Q: The target is a CdiI immunity protein domain-containing protein from Comamonadaceae: MRFELIDHLTKVYFGQDADILFGETGAEIMASYRESSTPAELAALRAEIADYLGSHDDVEAAFARDFPRDYIPEDFGTSAKQFLDSVLAAVQ

The starting binder is a nanobody, numbered sequentially: QVQLQESGGGLVQAGGSLRLSCAASGTLPSINIMGWYRQAPGKEREFVAAIASAGRTKYADSVKGRFTISRDNAKNTVYLQMNSLKPEDTAVYYCAVKNAYIETGITDDYWGQGTQVTVSS

Predicted complex (target, then binder):
């Protein structure tokens, strides 16, 4: 799967139980993600996001189709671009 | 397989307290959620409270400030302390466990048989 890290992040860390498992805010959730990730995995996630953003003319439609999120914290915004930018900022 | 054994239900006057317990048998993955749901006659089952293995909690608005969920990870047991009980808290209370397998994204849900809580006015 070309975008398996984005898929895992959205399915698990931003799934229906995200708030009780990992945190109520996007920042808290990403802190949990970083804690369980190696630097190489974080770099791979950054590369995947860059690839995804560069590979789609309509990122909003593609992301909504490919990686629906059940938990949408306010600090990460509601659009796919806002979300992906916030994830990138959290894993720098 | 996970089996859940609930205890602590009963009849209590309004304003009173009860403490529910639920022990999970079998092996739980390190990441799991234990919780309580309730169902009054003629109504849908509704969420009451949950606690993750890491200790984070969540409460339905109707019980915040009155109910406290806790767990003993060594015993795989979840507790619900119910204070300031009201007649509208009358329901069958179900223990639930959701096992979260982070690597695959798969979850398993297990339910207890339920314990009756009746709050008289």
């Amino acid at each position: 799967m070309r975008f398996e890290l984005i898929d895992h992040l959205t399915k698990v860390y931003f799934g229906q139980d995200a708030d009780i498992l990992f945190g109520e805010t996007g920042a808290e959730i990403m802190a949990s993600y970083r804690e369980s990730s190696t630097p190489a995995e974080l770099a791979a996630l950054r590369a995947e996001i860059a690839d995804y953003l560069g590979s789609h003319d309509d990122v909003e439609a593609a992301f909504a189709r490919d990686f629906p999120r059940d938990y949408i914290p306010e600090d990460f915004g509601t659009s796919a671009k806002q979300f992906l930018d916030s994830v990138l900022a959290a894993v720098q | 397989q996970v089996q859940l054994q609930e205890s602590g239900g009963g009849l209590v006057q309004a304003g009173g307290s009860l403490r529910l317990s639920c022990a999970a048998s079998g092996t739980l993955p390190s990441i799991n959620i234990m919780g309580w749901y309730r169902q009054a006659p003629g109504k849908e089952r509704e969420f009451v409270a949950a606690i993750a293995s890491a200790g984070r909690t969540k409460y339905a608005d109707s019980v915040k400030g009155r109910f406290t969920i806790s767990r003993d990870n060594a015993k795989n047991t979840v507790y619900l302390q119910m204070n300031s009980l009201k007649p509208e808290d009358t329901a069958v209370y179900y223990c639930a466990v959701k096992n979260a397998y982070i690597e695959t994204g798969i979850t398993d849900d297990y339910w207890g048989q339920g314990t009756q809580v009746t709050v008289s006015s």

A: All structures and binding outcomes here come from prediction rather than measurement.

Q: In the first trial, does the binder change R56→Q undermine the starting design?

A: Yes, predicted binding falls sharply. In CDR2, R56 lies against target I20, F22 and G23. Glutamine is shorter and uncharged, so it may not span that stretch, though the variant has no reliable pose to inspect.

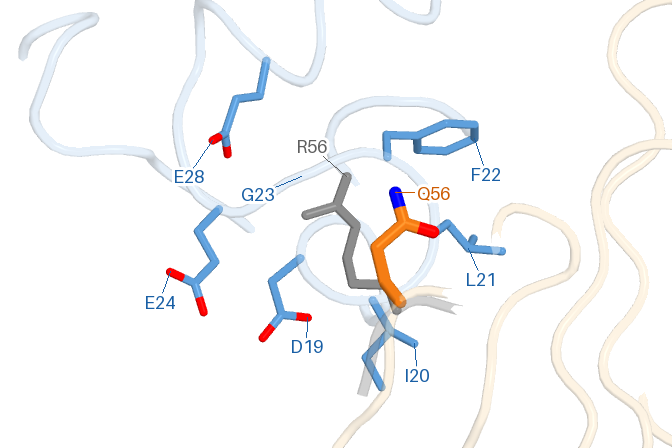
R56→Q near target I20, F22 and G23, with the old side chain gray, the new one orange and target residues blue. Dashes in these pictures mark polar contacts in a single prediction; a bond that most other predictions lack is treated as absent in the text.

Q: Is A52→W/G105→V worth making?

A: Probably not; a large loss is predicted, with no dependable pose. A52 in CDR2 sits against target I20, while G105 in CDR3 grazes target V12. Either spot may lack room for a bigger side chain.

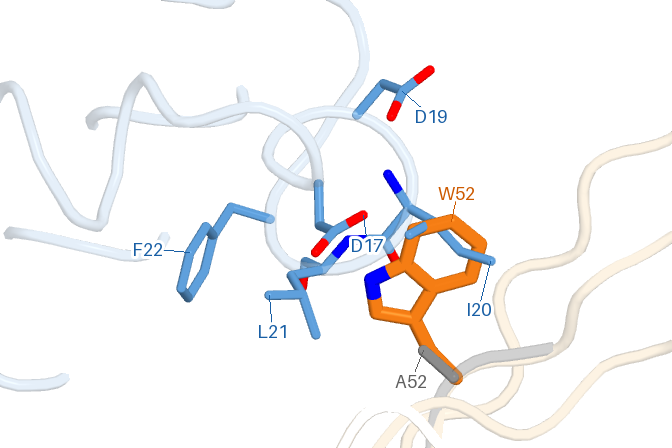
A52→W laid onto the earlier pose, near target I20 and L21.

Q: Does R56→P strengthen, weaken or preserve binding?

A: It weakens it greatly, by this estimate, and the binder's placement becomes uncertain. Proline cannot match arginine's reach along the target, and it also constrains the backbone.

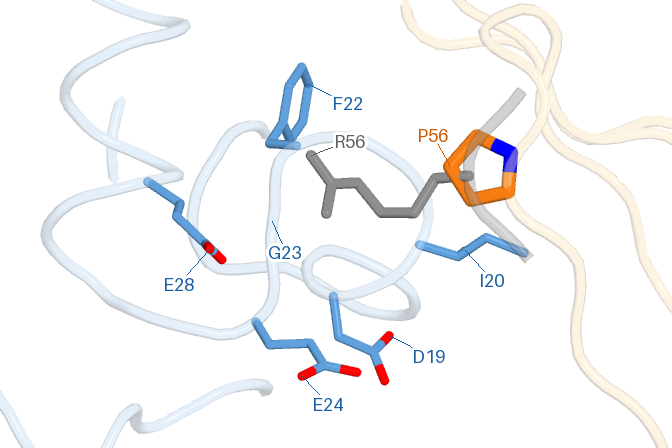
R56→P near target I20, F22 and G23.

Q: Which binds more tightly, the K98→Y variant or the current lead?

A: The current lead, as modelled. Its K98, in CDR3, forms a salt bridge with target D17. The variant has no trustworthy pose, but neutral tyrosine cannot supply that charge pairing, a likely reason for the loss.

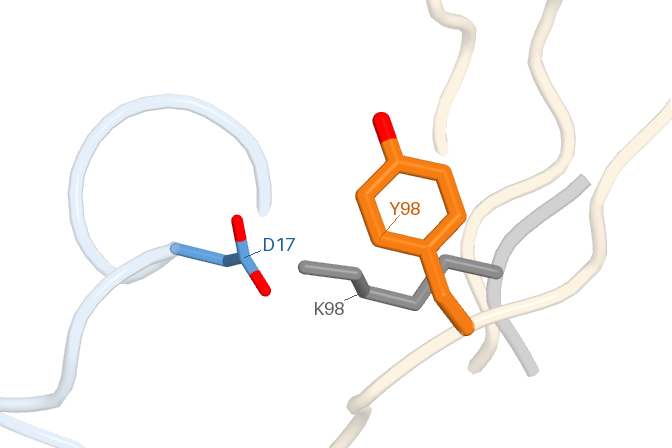
K98→Y near target D17.

Q: Would A52→T/I102→Q/G105→L outcompete the current lead?

A: No, it is predicted to lose badly, with no settled pose. I102 in CDR3 nestles against target V12, Y13 and F22, a greasy patch that glutamine may suit poorly. Crowding at binder positions 52 or 105 could also be responsible.

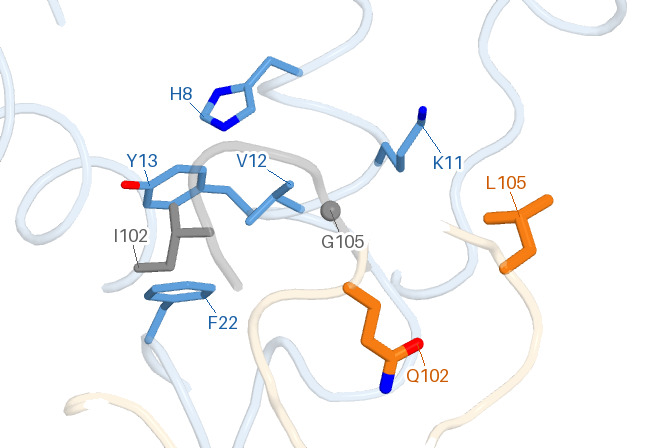
I102→Q and G105→L laid onto the earlier pose, near target V12, Y13 and F22.

Q: Would A52→V/R56→K/A100→F count as affinity maturation?

A: No, computed affinity erodes and the pose is unresolved. Lysine keeps arginine's charge but lacks its broad, flat tip. The other changes add bulk beside target I20 and L21, which A100 in CDR3 only brushes. Their effects cannot be separated.

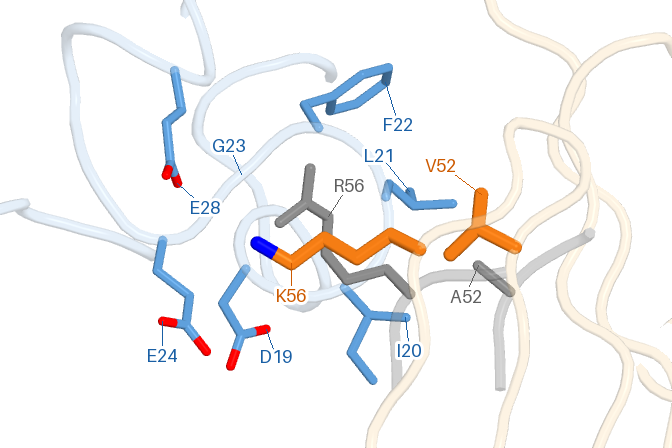
R56→K and A52→V near target I20, L21 and F22.

Q: Does I33→Y undermine the current lead?

A: No, it keeps pace in the prediction. Like isoleucine, this CDR1 tyrosine meets target D17, I20 and L21, and it adds a hydrogen bond to D17. Binder I31 gains contact with target L21 and F22, but binder K98 loses its packing against D17, perhaps offsetting the gains.

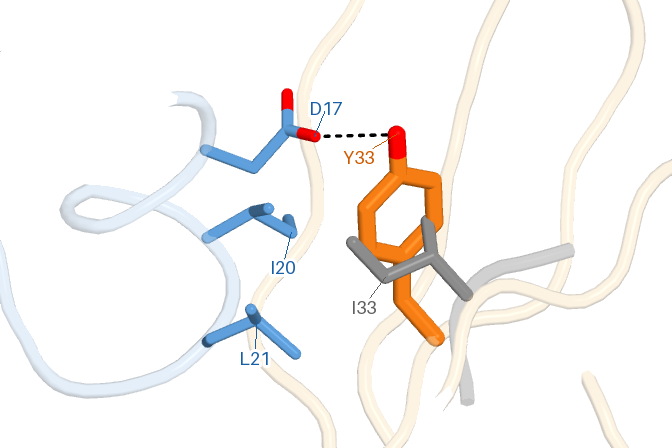
I33→Y near target D17, I20 and L21.

Q: Is I31→T worthwhile?

A: Probably, yes. A gain in binding is predicted, and the variant becomes the current lead. This CDR1 residue only skims target L21, both before and after, so the contacts do not explain the improvement.

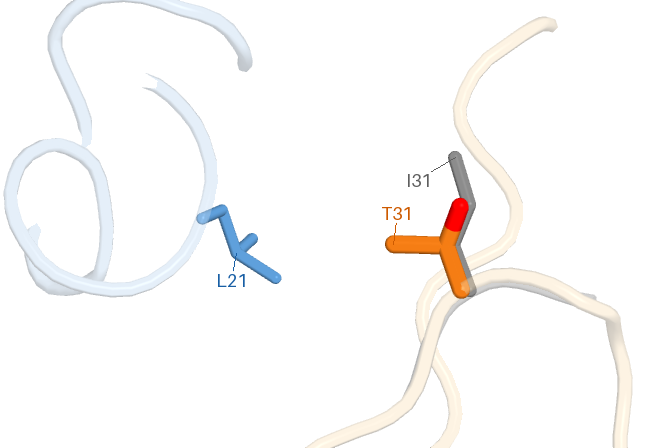
I31→T near target L21.

Q: What is your estimate for A100→M/D108→E?

A: Stronger predicted binding, so both changes are carried forward. Methionine's long, nonpolar side chain rests against target L21, which alanine hardly reached, although binder I102 loses contact with target V12. Position 108 in CDR3 makes no lasting contact either way. M100 is the likelier contributor, but it is not tested alone.

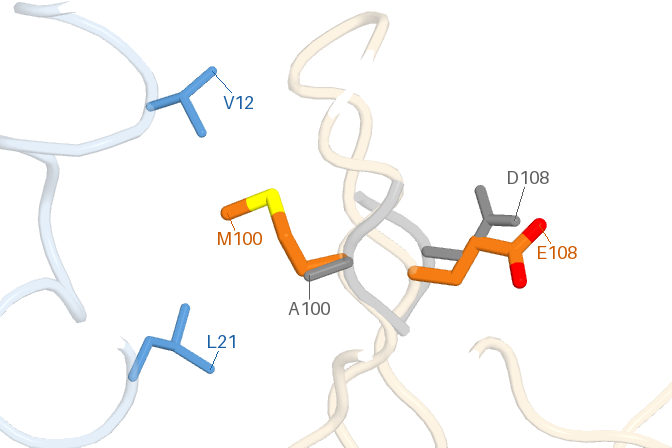
A100→M and D108→E, with target V12 and L21.

Q: Which binds more tightly, the current lead or that design with I33→Y?

A: Neither; they look equivalent in the model, so I33 stays. Tyrosine again hydrogen-bonds to target D17 and keeps isoleucine's neighbours. Binder T31, A50 and K98 pick up contacts with target F22, I20 and D17, respectively. More contacts need not mean better predicted binding.

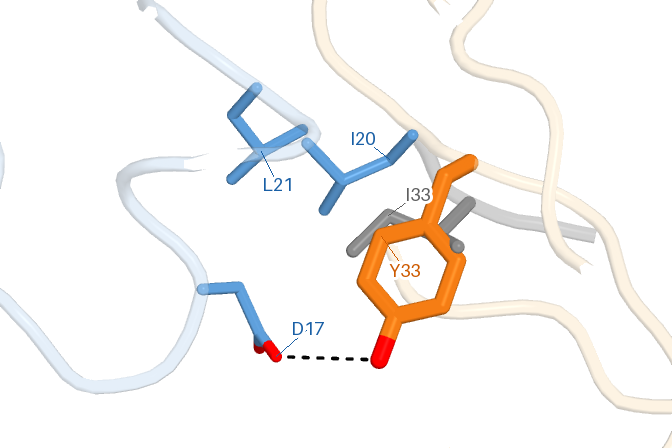
I33→Y beside target D17, I20 and L21.

Q: Would N32→T/K58→S/M100→S outcompete the current lead?

A: No, it is expected to fall far behind. In CDR2, K58 forms a salt bridge with target D19, whereas serine merely grazes target I20. S100 gives up most of methionine's contact with target L21, and T32 in CDR1 loses asparagine's faint touch there. Losing the charge pair and the nonpolar contact could both matter.

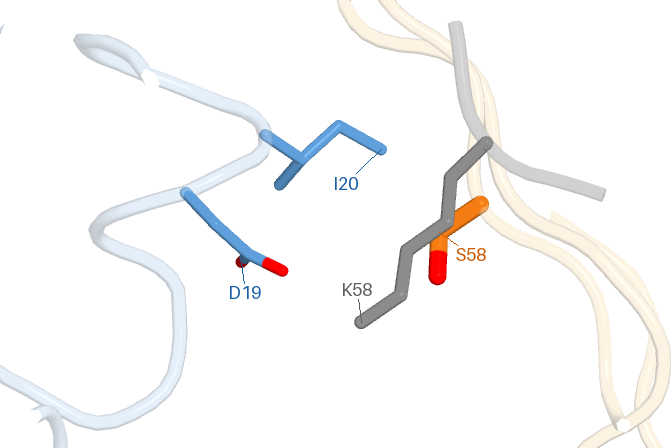
K58→S near target D19 and I20.

Q: Would A52→Y/E103→Q/G105→F mature affinity?

A: No, predicted affinity drops steeply, with no credible pose. A52 now fits against target I20 and L21, while E103 and G105 in CDR3 lightly touch target H8 and V12, respectively. Aromatic rings may crowd the interface, though removing glutamate's charge could also contribute.

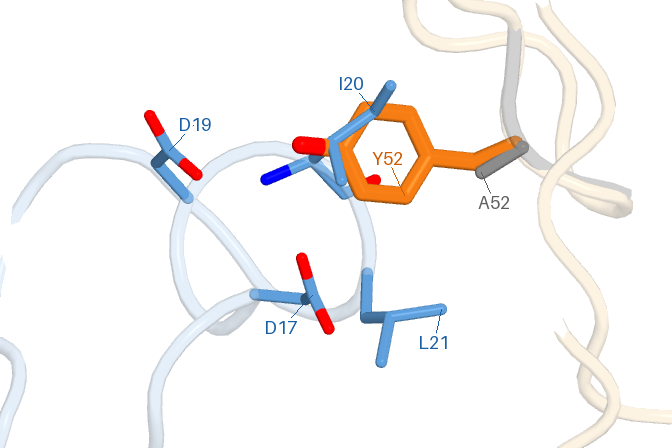
A52→Y laid onto the earlier pose, near target I20 and L21.

Q: Does A52→L/I102→E undermine the current lead?

A: Yes, severely in the prediction, and no clear pose emerges. Leucine enlarges position 52, while glutamate brings a charge to where isoleucine meets target Y13 and F22. Crowding or the cost of burying that charge could explain it.

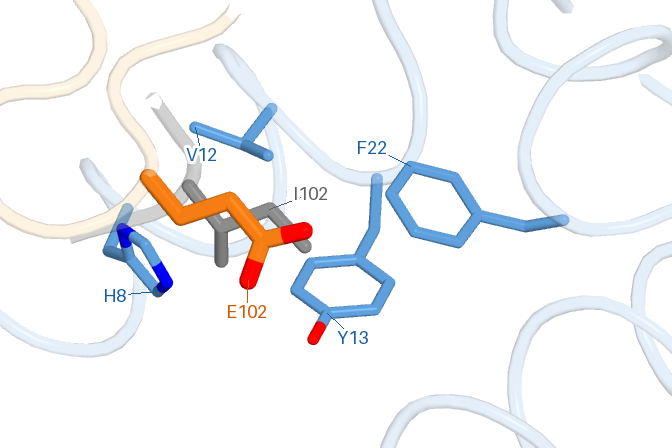
I102→E near target H8, V12, Y13 and F22.

Q: Is P29→L/S30→P/I102→Y worth making?

A: Probably, yes. Predicted binding improves, making this the current lead. Y102 keeps the backbone hydrogen bond to target H8 and gives up target F22, but lies against target H8, V12 and Y13 and hydrogen-bonds to Y13. A ring with a polar tip seems suited to this patch. Positions 29 and 30 make no steady contact before or after, yet moving the proline could reshape CDR1, so the credit remains uncertain.

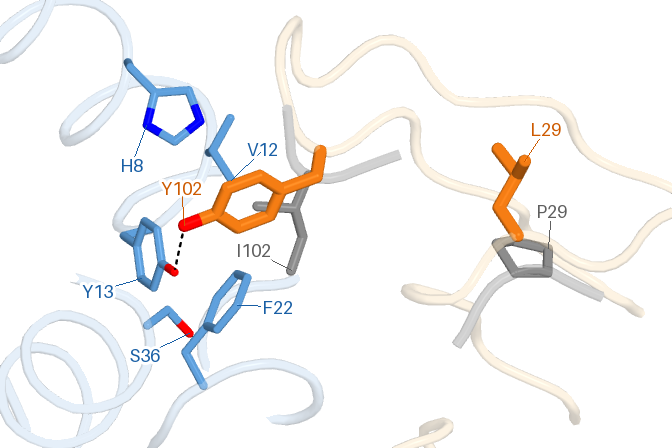
I102→Y and P29→L, with target H8, V12, Y13 and F22.

Q: Does T31→R strengthen, weaken or preserve binding?

A: It weakens it greatly, by this estimate. T31 by now sits against target L21. Arginine meets target F22 instead, while binder M100 gains contact with target V12. A long, charged side chain may fit these nonpolar neighbours poorly.

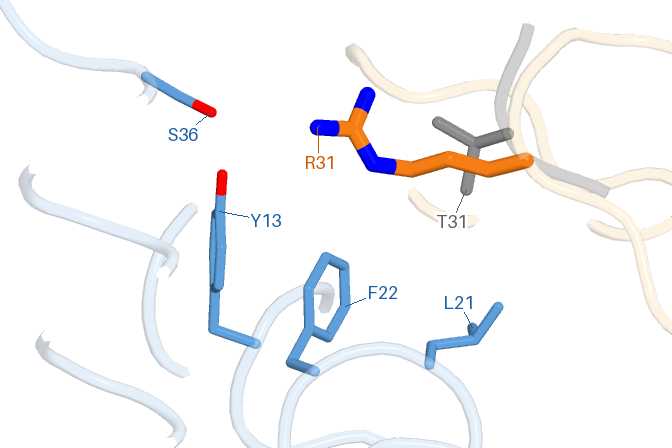
T31→R near target L21 and F22.

Q: Which binds more tightly, M100→S/Y102→N/T104→Y or the current lead?

A: The current lead, by a wide predicted margin; the variant cannot be placed reliably. Serine and asparagine remove much of the surface that meets target L21, H8, V12 and Y13. Tyrosine adds bulk where T104 in CDR3 skims target K11 and V12. Any of these could hurt.

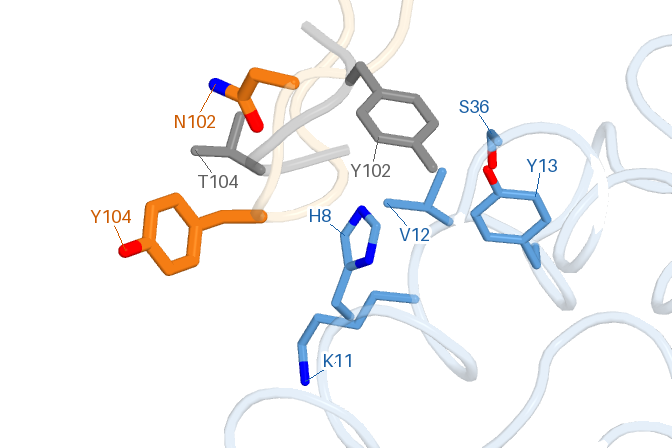
Y102→N and T104→Y near target H8, K11, V12 and Y13.

Q: Would R56→Y outcompete the current lead?

A: No, it is predicted to lose. Tyrosine keeps contact with target I20 but loses F22 and G23, along with the hydrogen bond arginine now makes to F22's backbone. The ring apparently cannot replace arginine's flexible reach and hydrogen-bonding tip.

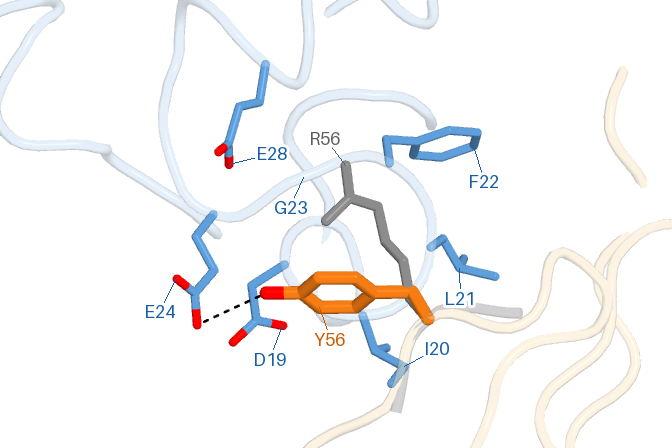
R56→Y near target I20, F22 and G23.

Q: Which design is best overall?

A: The one carrying P29→L/S30→P/I31→T/A100→M/I102→Y/D108→E. Its interface is confidently modelled, and it is predicted to bind far better than the start: QVQLQESGGGLVQAGGSLRLSCAASGTLLPTNIMGWYRQAPGKEREFVAAIASAGRTKYADSVKGRFTISRDNAKNTVYLQMNSLKPEDTAVYYCAVKNMYYETGITEDYWGQGTQVTVSS

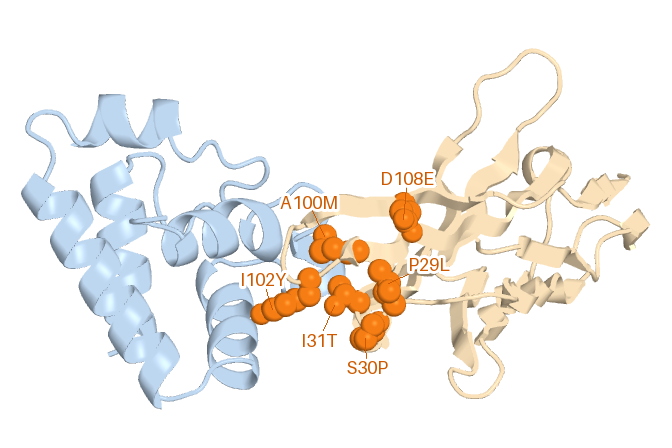
The final complex, with the target pale blue, the binder pale orange and side chains that differ from the start as orange spheres.

Q: What does this target want from a binder?

A: The predictions favor lysines at binder positions 58 and 98, paired with target D19 and D17, and arginine at 56, reaching along target I20, F22 and G23. Around target I20 and L21, they favor close nonpolar contact from alanine at 52, methionine at 100 and isoleucine at 33, where tyrosine does about as well. At 31, compact threonine is preferred over isoleucine or arginine. At 102, they favor tyrosine against target H8, V12 and Y13, though it, like M100, arrives alongside other changes.

They argue against replacing R56 or removing either salt bridge. Larger residues at 52 or 105, serine at 100, and glutamine, glutamate or asparagine at 102 also look best avoided, although that evidence comes only from combined changes.